# Side-chain substitutions in a minibinder for a ribonuclease H1-like protein

The target, a ribonuclease H1-like protein from Diachasma alloeum: MEQKVNAFPHSGLEVTQGGRVNVYVDGSCSYNGCANAIAGIGIWFGDNHRWNTSKTLKEARVTNIVAETLAAIEAIKIYKEKDVPKLRIITHSQYLIDCVLQYMGKWKQNGWLNAKNRPIVNQELLKVLDPYMENTDVIFQHIPGHQRFYGNEQANRLAKIGSKIQKEGKGRQQRKSNKSTPITPTN

The 65-residue starting binder: MSLFEFDDEEFSEAFFDWLYSRAMKAQEQGIDDYDIFDEEEMKALFIELIKSGEFEEFLEEYRRR

Structure prediction before any mutation:
Amino acid sequence: MEQKVNAFPHSGLEVTQGGRVNVYVDGSCSYNGCANAIAGIGIWFGDNHRWNTSKTLKEARVTNIVAETLAAIEAIKIYKEKDVPKLRIITHSQYLIDCVLQYMGKWKQNGWLNAKNRPIVNQELLKVLDPYMENTDVIFQHIPGHQRFYGNEQANRLAKIGSKIQKEGKGRQQRKSNKSTPITPTN
Amino acid sequence: MSLFEFDDEEFSEAFFDWLYSRAMKAQEQGIDDYDIFDEEEMKALFIELIKSGEFEEFLEEYRRR
């Protein structure tokens, strides 16, 4: 099989020797005891790259793991839309990596059943990833979240931007004194 | 406060990533079917992980960061 190293123009993307484009993905979820957190995803292809994405998630049951999985799904959408030949999805999520690298191979073979032959709970989002794991054009790579990997830090930054209601003036929004009472003319 | 409230955002993200990974592992192994969206099931799992010493192992690994 001929290598496709130069089929994709050099456009600020992080590309490895095999012509595989790296994308860093991350999810962010403010999870402070009250469950209905605001969540976001971050997708980073390179400094100032046009494909970089920051999105707010408004799902009713967003956890950090759902956000991280949805970030990978969004990266795959871009992969398809931009006709990227080979993709490496880089994530710090151990949950996602374990599912993709350890469990999904078995689940595909057995119809998504656990060892008791019961349906795998939480399979819905992982099944979205399944078609892209067939031929190694899309692969996953784990990086430790606590190490200072630049791309992961950038994906995390984008995810946090997405998780905020973008106009939050944190720490600066104080109650205004109502020193002036509006005289309200009827319109 | 609930069992899963933490002040440190970085710790909280690491904790939930660890907990949910254990939930999927337990399900794959046929030990139990944990729904990551069910708070009571996640609390039950966490209690088992404390009893088994796996939470202390997580803390030790986290402190090495």

The site includes helical target residues Ile65, Tyr95, Tyr103 and Trp107 and a loop carrying Arg118, Val121 and Asn122. The binder meets it mainly with its first helix and the following loop, while its last residue reaches the target's His146. All structures and binding outcomes here are computed, not measured. Every substitution is in the binder, and each mutant is built from the running best, initially the starting design.

## Tyr20Asn, Lys25Phe and Ile31Met

With asparagine in place of Tyr20, phenylalanine in place of Lys25 and methionine in place of Ile31, the binder is predicted to grip far more loosely. No reliable complex emerges. Tyr20, in the first helix, lies against the target's Thr63 and Ile65, whereas the other two only graze the target. The contacts do not reveal which change is responsible.

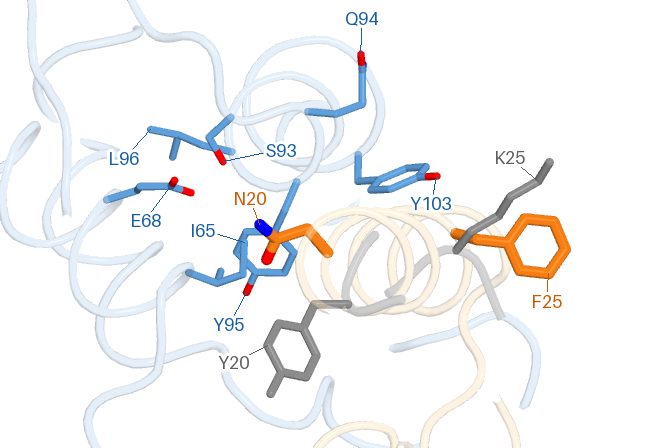
Tyr20Asn and Lys25Phe on the earlier pose, with old side chains gray, new ones orange and target residues, including Ile65, Tyr95 and Tyr103, blue. Throughout, dashed lines are the polar contacts of just the one model drawn; a bond that most other predictions lack is treated as absent in the text.

## Phe16Leu and Ser21Thr

Leucine in place of Phe16 and threonine in place of Ser21 strengthen the modelled interface. Both sit in the first helix. Phe16 only brushes the target's Asn64, but leucine settles against its Asn32. Thr21 trades serine's hydrogen bond with the target's Asp98 for one to the Tyr95 backbone. Either could account for the gain, and this mutant becomes the running best.

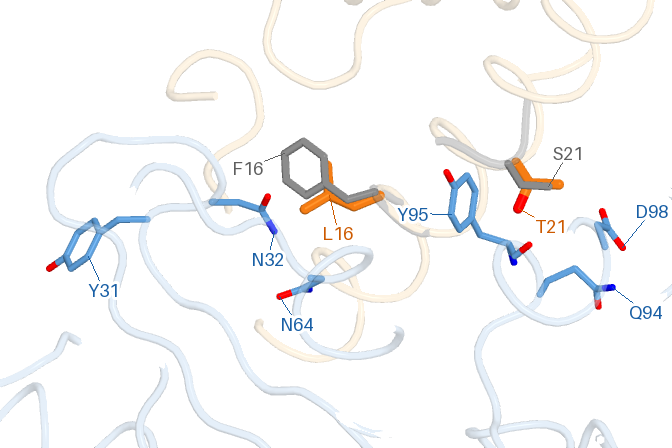
Phe16Leu and Ser21Thr near target Asn32, Tyr95 and Asp98.

## Glu13Gln, Gln29Met and Ile31Val

Should glutamine be put in place of Glu13, methionine in place of Gln29 and valine in place of Ile31, predicted recognition deteriorates sharply. The binder's placement becomes uncertain. Of the three, only Glu13 makes substantial contact, hydrogen-bonding to the target's His92. It also lies near the target's acidic Asp26 and Glu68, yet removing that apparent repulsion brings no benefit in this combination.

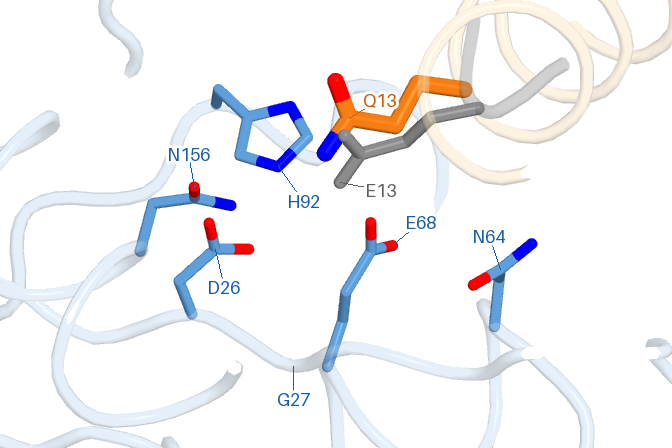
Glu13Gln near target Asp26, Glu68 and His92.

## Glu13Ser, Glu28Asn and Phe37Ser

Incorporating serine in place of Glu13, asparagine in place of Glu28 and serine in place of Phe37 greatly reduces predicted affinity. Ser13 loses the hydrogen bond to the target's His92. Asn28 still rests on the target's Tyr103 and Trp107 but, being neutral, cannot keep the salt bridge to Lys106. Ser37 gives up the ring's contacts with target Arg61, Thr63 and Val66, and the binder shifts.

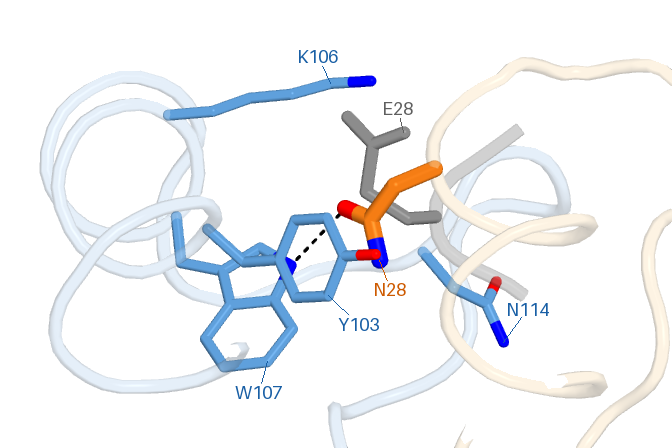
Glu28Asn near target Tyr103, Lys106 and Trp107.

## Ser2Asp, Asp33Tyr and Arg65Lys

Aspartate in place of Ser2, tyrosine in place of Asp33 and lysine in place of Arg65 appear very damaging to predicted binding. No dependable arrangement is found. The loop residue Asp33 pairs with the target's Arg118, a salt bridge that tyrosine cannot form. That loss is a plausible cause, although shortening Arg65 could also disturb its hydrogen bond to the target's His146.

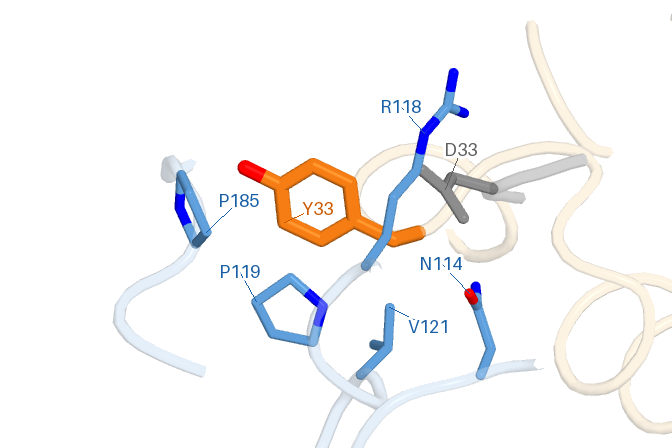
Asp33Tyr near target Arg118 and Val121.

## Glu5Asp and Asp35Leu

Once aspartate is in place of Glu5 and leucine in place of Asp35, the expected grip is much looser than the running best's. The docking is unresolved. Glu5 has little contact, while Asp35 lies against the target's Val121 and hydrogen-bonds to Asn122. Leucine might suit the valine, but its side chain cannot accept a hydrogen bond.

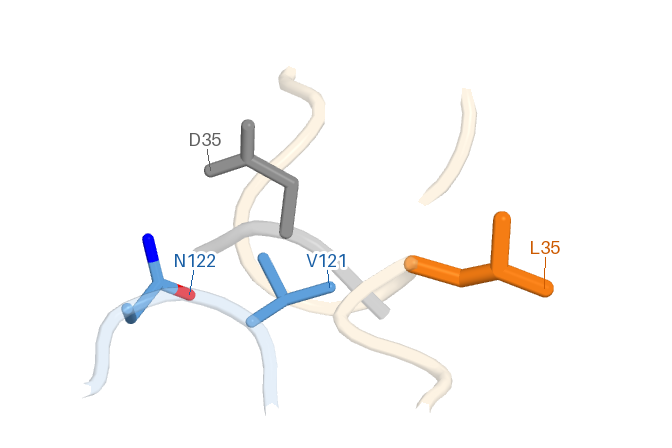
Asp35Leu on the earlier pose, near target Val121 and Asn122.

## Glu9Ala and Asp17Glu

Alanine in place of Glu9 and glutamate in place of Asp17 greatly weaken the modelled interface. Ala9 forfeits a salt bridge to the target's Lys160. Glu17 keeps aspartate's hydrogen bonds to the backbone of target Gln94 and Tyr95, but the binder shifts and Thr21 loses its own backbone bond there. The extra methylene may push the helix out of position.

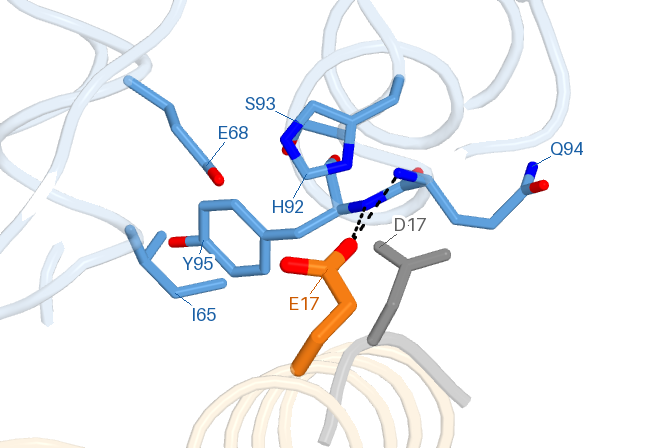
Asp17Glu near target Ser93, Gln94 and Tyr95.

## Thr21Phe and Ile36His

With phenylalanine in place of Thr21 and histidine in place of Ile36, computed recognition declines steeply. The model cannot seat the binder reliably. Thr21 sits close enough to bond with the target's Tyr95 backbone, so a phenyl ring may not fit. In the loop, histidine replaces a branched hydrocarbon lying against the target's Asn122 with a flat, polar ring.

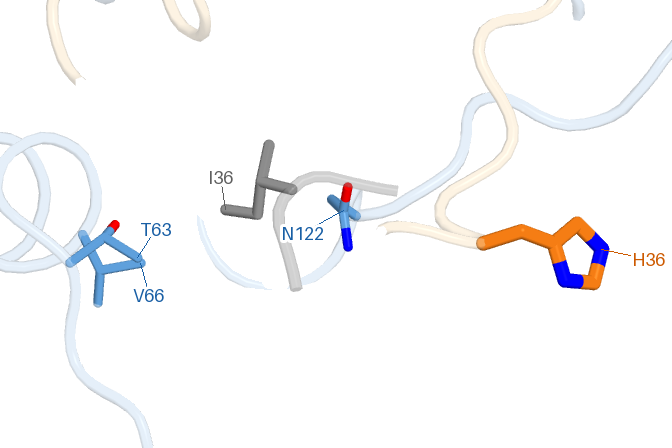
Ile36His on the earlier pose, near target Thr63, Val66 and Asn122.

## Gln27Glu and Asp35Asn

Introducing glutamate in place of Gln27 and asparagine in place of Asp35 is expected to cut affinity severely. No trustworthy complex results. Gln27 lies on the target's Ile120 and Val121 and hydrogen-bonds to the latter's backbone. Glutamate has a similar shape but lacks the amide's donor group and brings charge to these nonpolar neighbors. Asn35, conversely, removes a charge beside the target's Asn122.

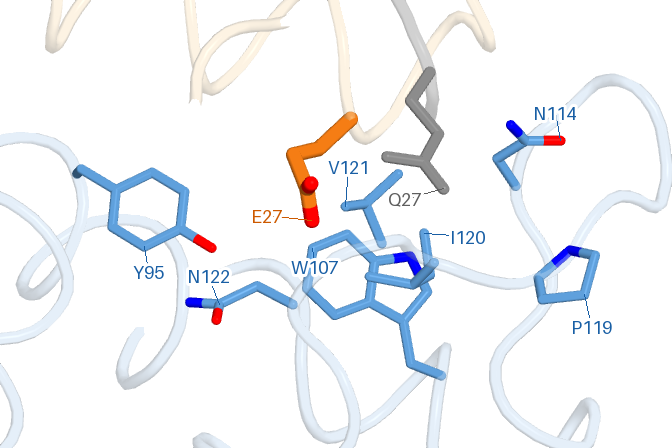
Gln27Glu near target Ile120, Val121 and Asn122.

## Ser2Gln and Asp33Asn

Glutamine in place of Ser2 and asparagine in place of Asp33 look highly unfavorable for predicted binding. The binder's position is left in doubt. Ser2 is peripheral, which directs suspicion to position 33. Asparagine preserves aspartate's size but not its charge, suggesting that the salt bridge to the target's Arg118 matters.

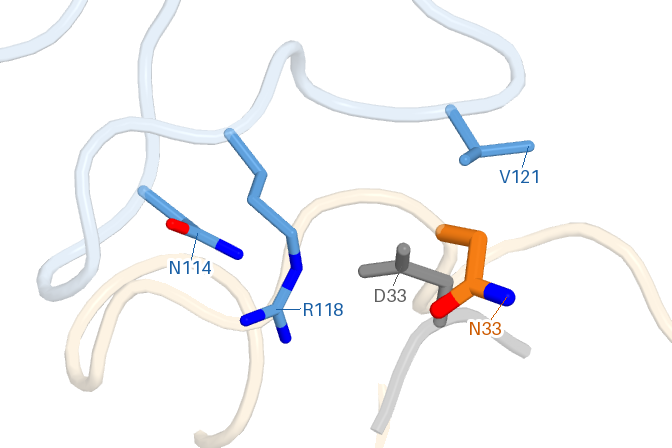
Asp33Asn on the earlier pose, near target Arg118 and Val121.

## Met24Gln and Arg65Leu

Given glutamine in place of Met24 and leucine in place of Arg65, the binder is predicted to hold much less tightly. Met24 fits among the target's Tyr95, Cys99, Tyr103, Trp107 and Ile120. Glutamine gains a hydrogen bond to Tyr95 but loses Cys99 and Ile120, and its amide probably suits this hydrophobic pocket poorly. Leu65 still touches the target's His146, without arginine's hydrogen bond.

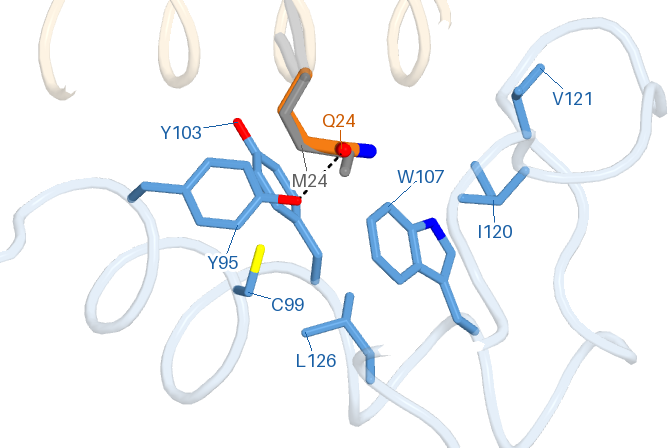
Met24Gln near target Tyr95, Cys99, Tyr103, Trp107 and Ile120.

## Glu13Thr and Gly30Gln

Threonine in place of Glu13 and glutamine in place of Gly30 leave the modelled interface far weaker. There is no convincing docking. Threonine removes the carboxylate beside the target's His92. Gly30 hydrogen-bonds through its backbone to the target's Arg118, and adding a side chain may restrict the turn that allows this.

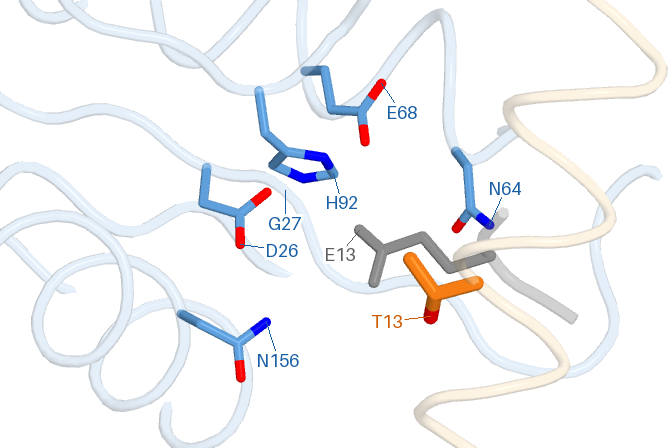
Glu13Thr near target Asn64, Glu68 and His92.

## Met24Val, Gly30Lys and Asp33Glu

Should valine stand in place of Met24, lysine in place of Gly30 and glutamate in place of Asp33, predicted recognition suffers badly. The complex is poorly defined. Valine is hydrophobic but probably too short for the pocket at the target's Trp107. Lys30 adds positive charge near the target's Arg118, and Glu33 lengthens that arginine's partner. Any of these could contribute.

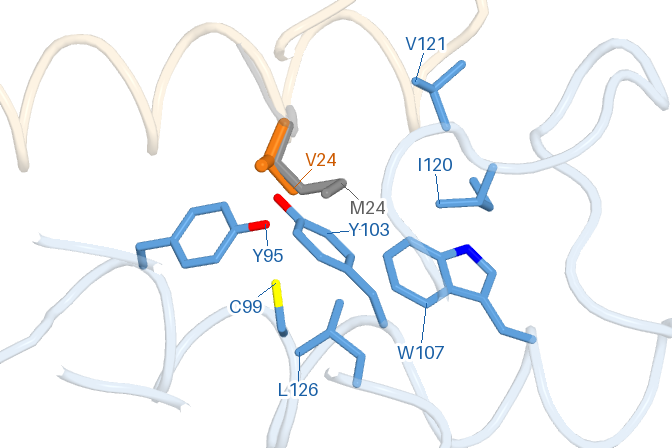
Met24Val on the earlier pose, near target Tyr95, Tyr103 and Trp107.

## Phe46Leu and Arg65Glu

Incorporating leucine in place of Phe46 and glutamate in place of Arg65 boosts predicted affinity. Position 46, in the second helix, has no lasting target contact before or after. Glu65 loses the hydrogen bond to the target's His146 and only skims it, while the binder's Asp33 now leans on target Arg118 instead of Val121. These contacts do not explain the gain. The mutant becomes the running best.

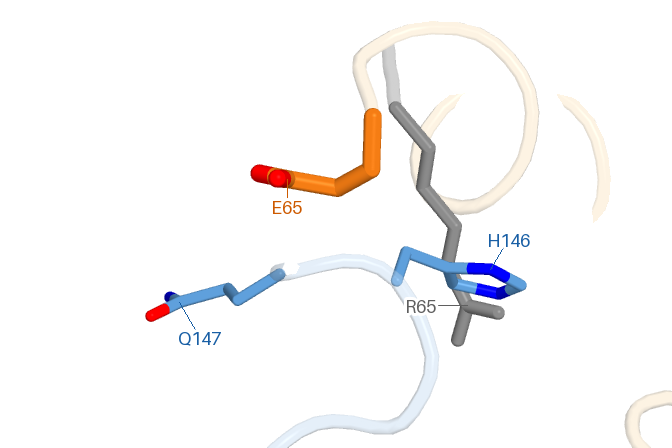
Arg65Glu near target His146 and Gln147.

## Ser2Asp and Thr21Glu

Aspartate in place of Ser2 and glutamate in place of Thr21 appear to hurt predicted binding considerably. Asp2 makes no persistent contact. Glu21 touches the target's Gln94 but surrenders the hydrogen bond to the Tyr95 backbone and brings negative charge near Asp98. Repulsion and added bulk are plausible costs, despite new contacts elsewhere.

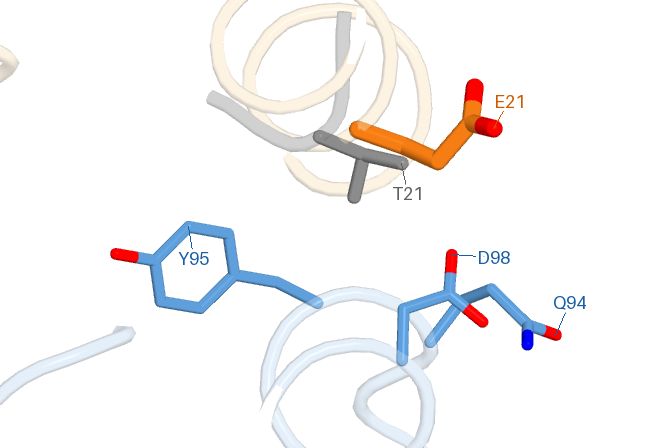
Thr21Glu near target Gln94, Tyr95 and Asp98.

## Asp17Glu and Met24Lys

Once glutamate is in place of Asp17 and lysine in place of Met24, the predicted hold is far looser than the running best's. No credible binding mode remains. Asp17 hydrogen-bonds to the target's Ser93 and the backbone of Gln94 and Tyr95, an arrangement likely sensitive to length. Lysine has methionine's reach but would carry a charge into the hydrophobic pocket.

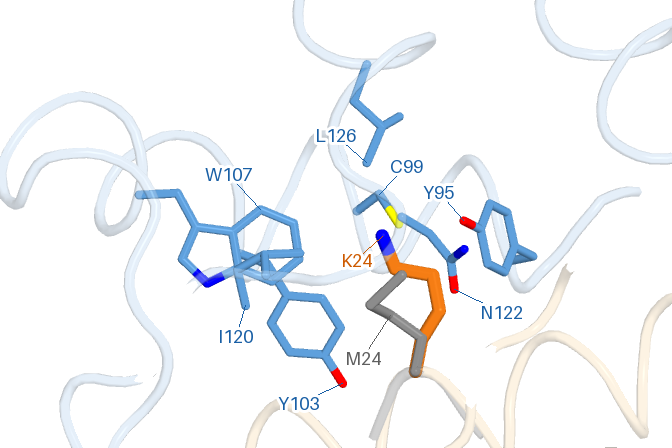
Met24Lys on the earlier pose, near target Tyr95, Tyr103 and Trp107.

## Glu7Asp's reverse, Asp7Glu, with Glu13Asp and Tyr20Ser

Glutamate in place of Asp7, aspartate in place of Glu13 and serine in place of Tyr20 strengthen the modelled interface. Position 7 has no regular target contact either way. Asp13 hydrogen-bonds to the target's Asn64 and no longer sits close to Asp26, plausibly easing repulsion while keeping a carboxylate. Ser20 retains tyrosine's contacts with target Ile65 and Tyr95, so the ring seems dispensable. Thr21 exchanges its backbone hydrogen bond for packing against target Gln94 and Tyr95, and Gln27 gains a bond to Asn122. This mutant becomes the running best.

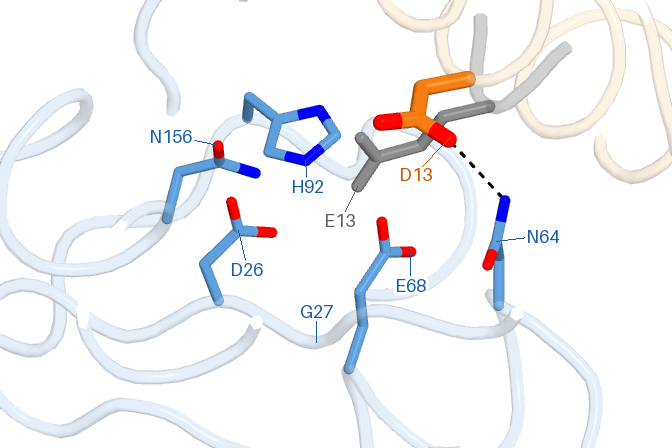
Glu13Asp near target Asp26, Asn64 and Glu68.

## The resulting design

The last mutant is the best overall, with a confidently modelled interface and far better predicted binding than the start. It carries Glu7, Asp13, Leu16, Ser20, Thr21, Leu46 and Glu65.

Its sequence: MSLFEFEDEEFSDAFLDWLSTRAMKAQEQGIDDYDIFDEEEMKALLIELIKSGEFEEFLEEYRRE

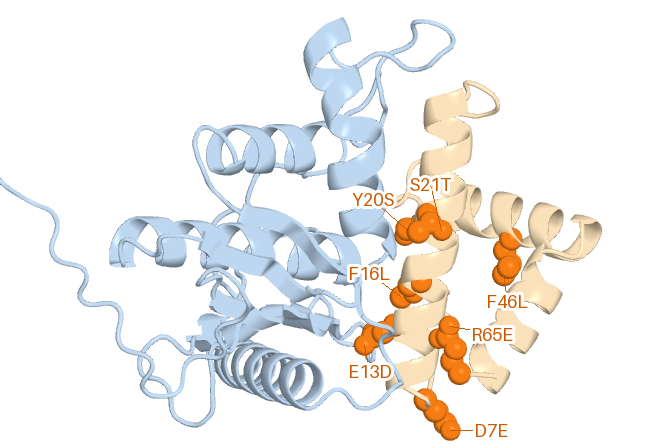
The final complex, with the target pale blue, the binder pale orange and side chains that differ from the start as orange spheres.

## What the target asks of a binder

No substitution was tested alone, so these preferences are inferences. The predictions favor a long, nonpolar methionine at binder position 24, in the pocket formed by target Tyr95, Cys99, Tyr103 and Trp107. Nearby, they favor short side chains on the binder's helix: Asp13 toward target Asn64, Asp17 bonding to the Ser93–Tyr95 segment, and Ser20 and Thr21 against Tyr95.

Acidic residues meet the target's basic ones: binder Glu9 with Lys160, Glu10 with Arg148, Glu28 with Lys106 and Asp33 with Arg118. Along the target's Arg118–Asn122 loop, the models favor keeping binder Gln27, Gly30, Asp35 and Ile36, with Phe37 resting on target Thr63 and Val66.

The predictions argue against polar, charged or short replacements at binder position 24, bulk or negative charge at 21, and any side chain at 30. They also disfavor neutralizing 13, 28, 33 or 35 and lengthening the aspartates at 17 and 33.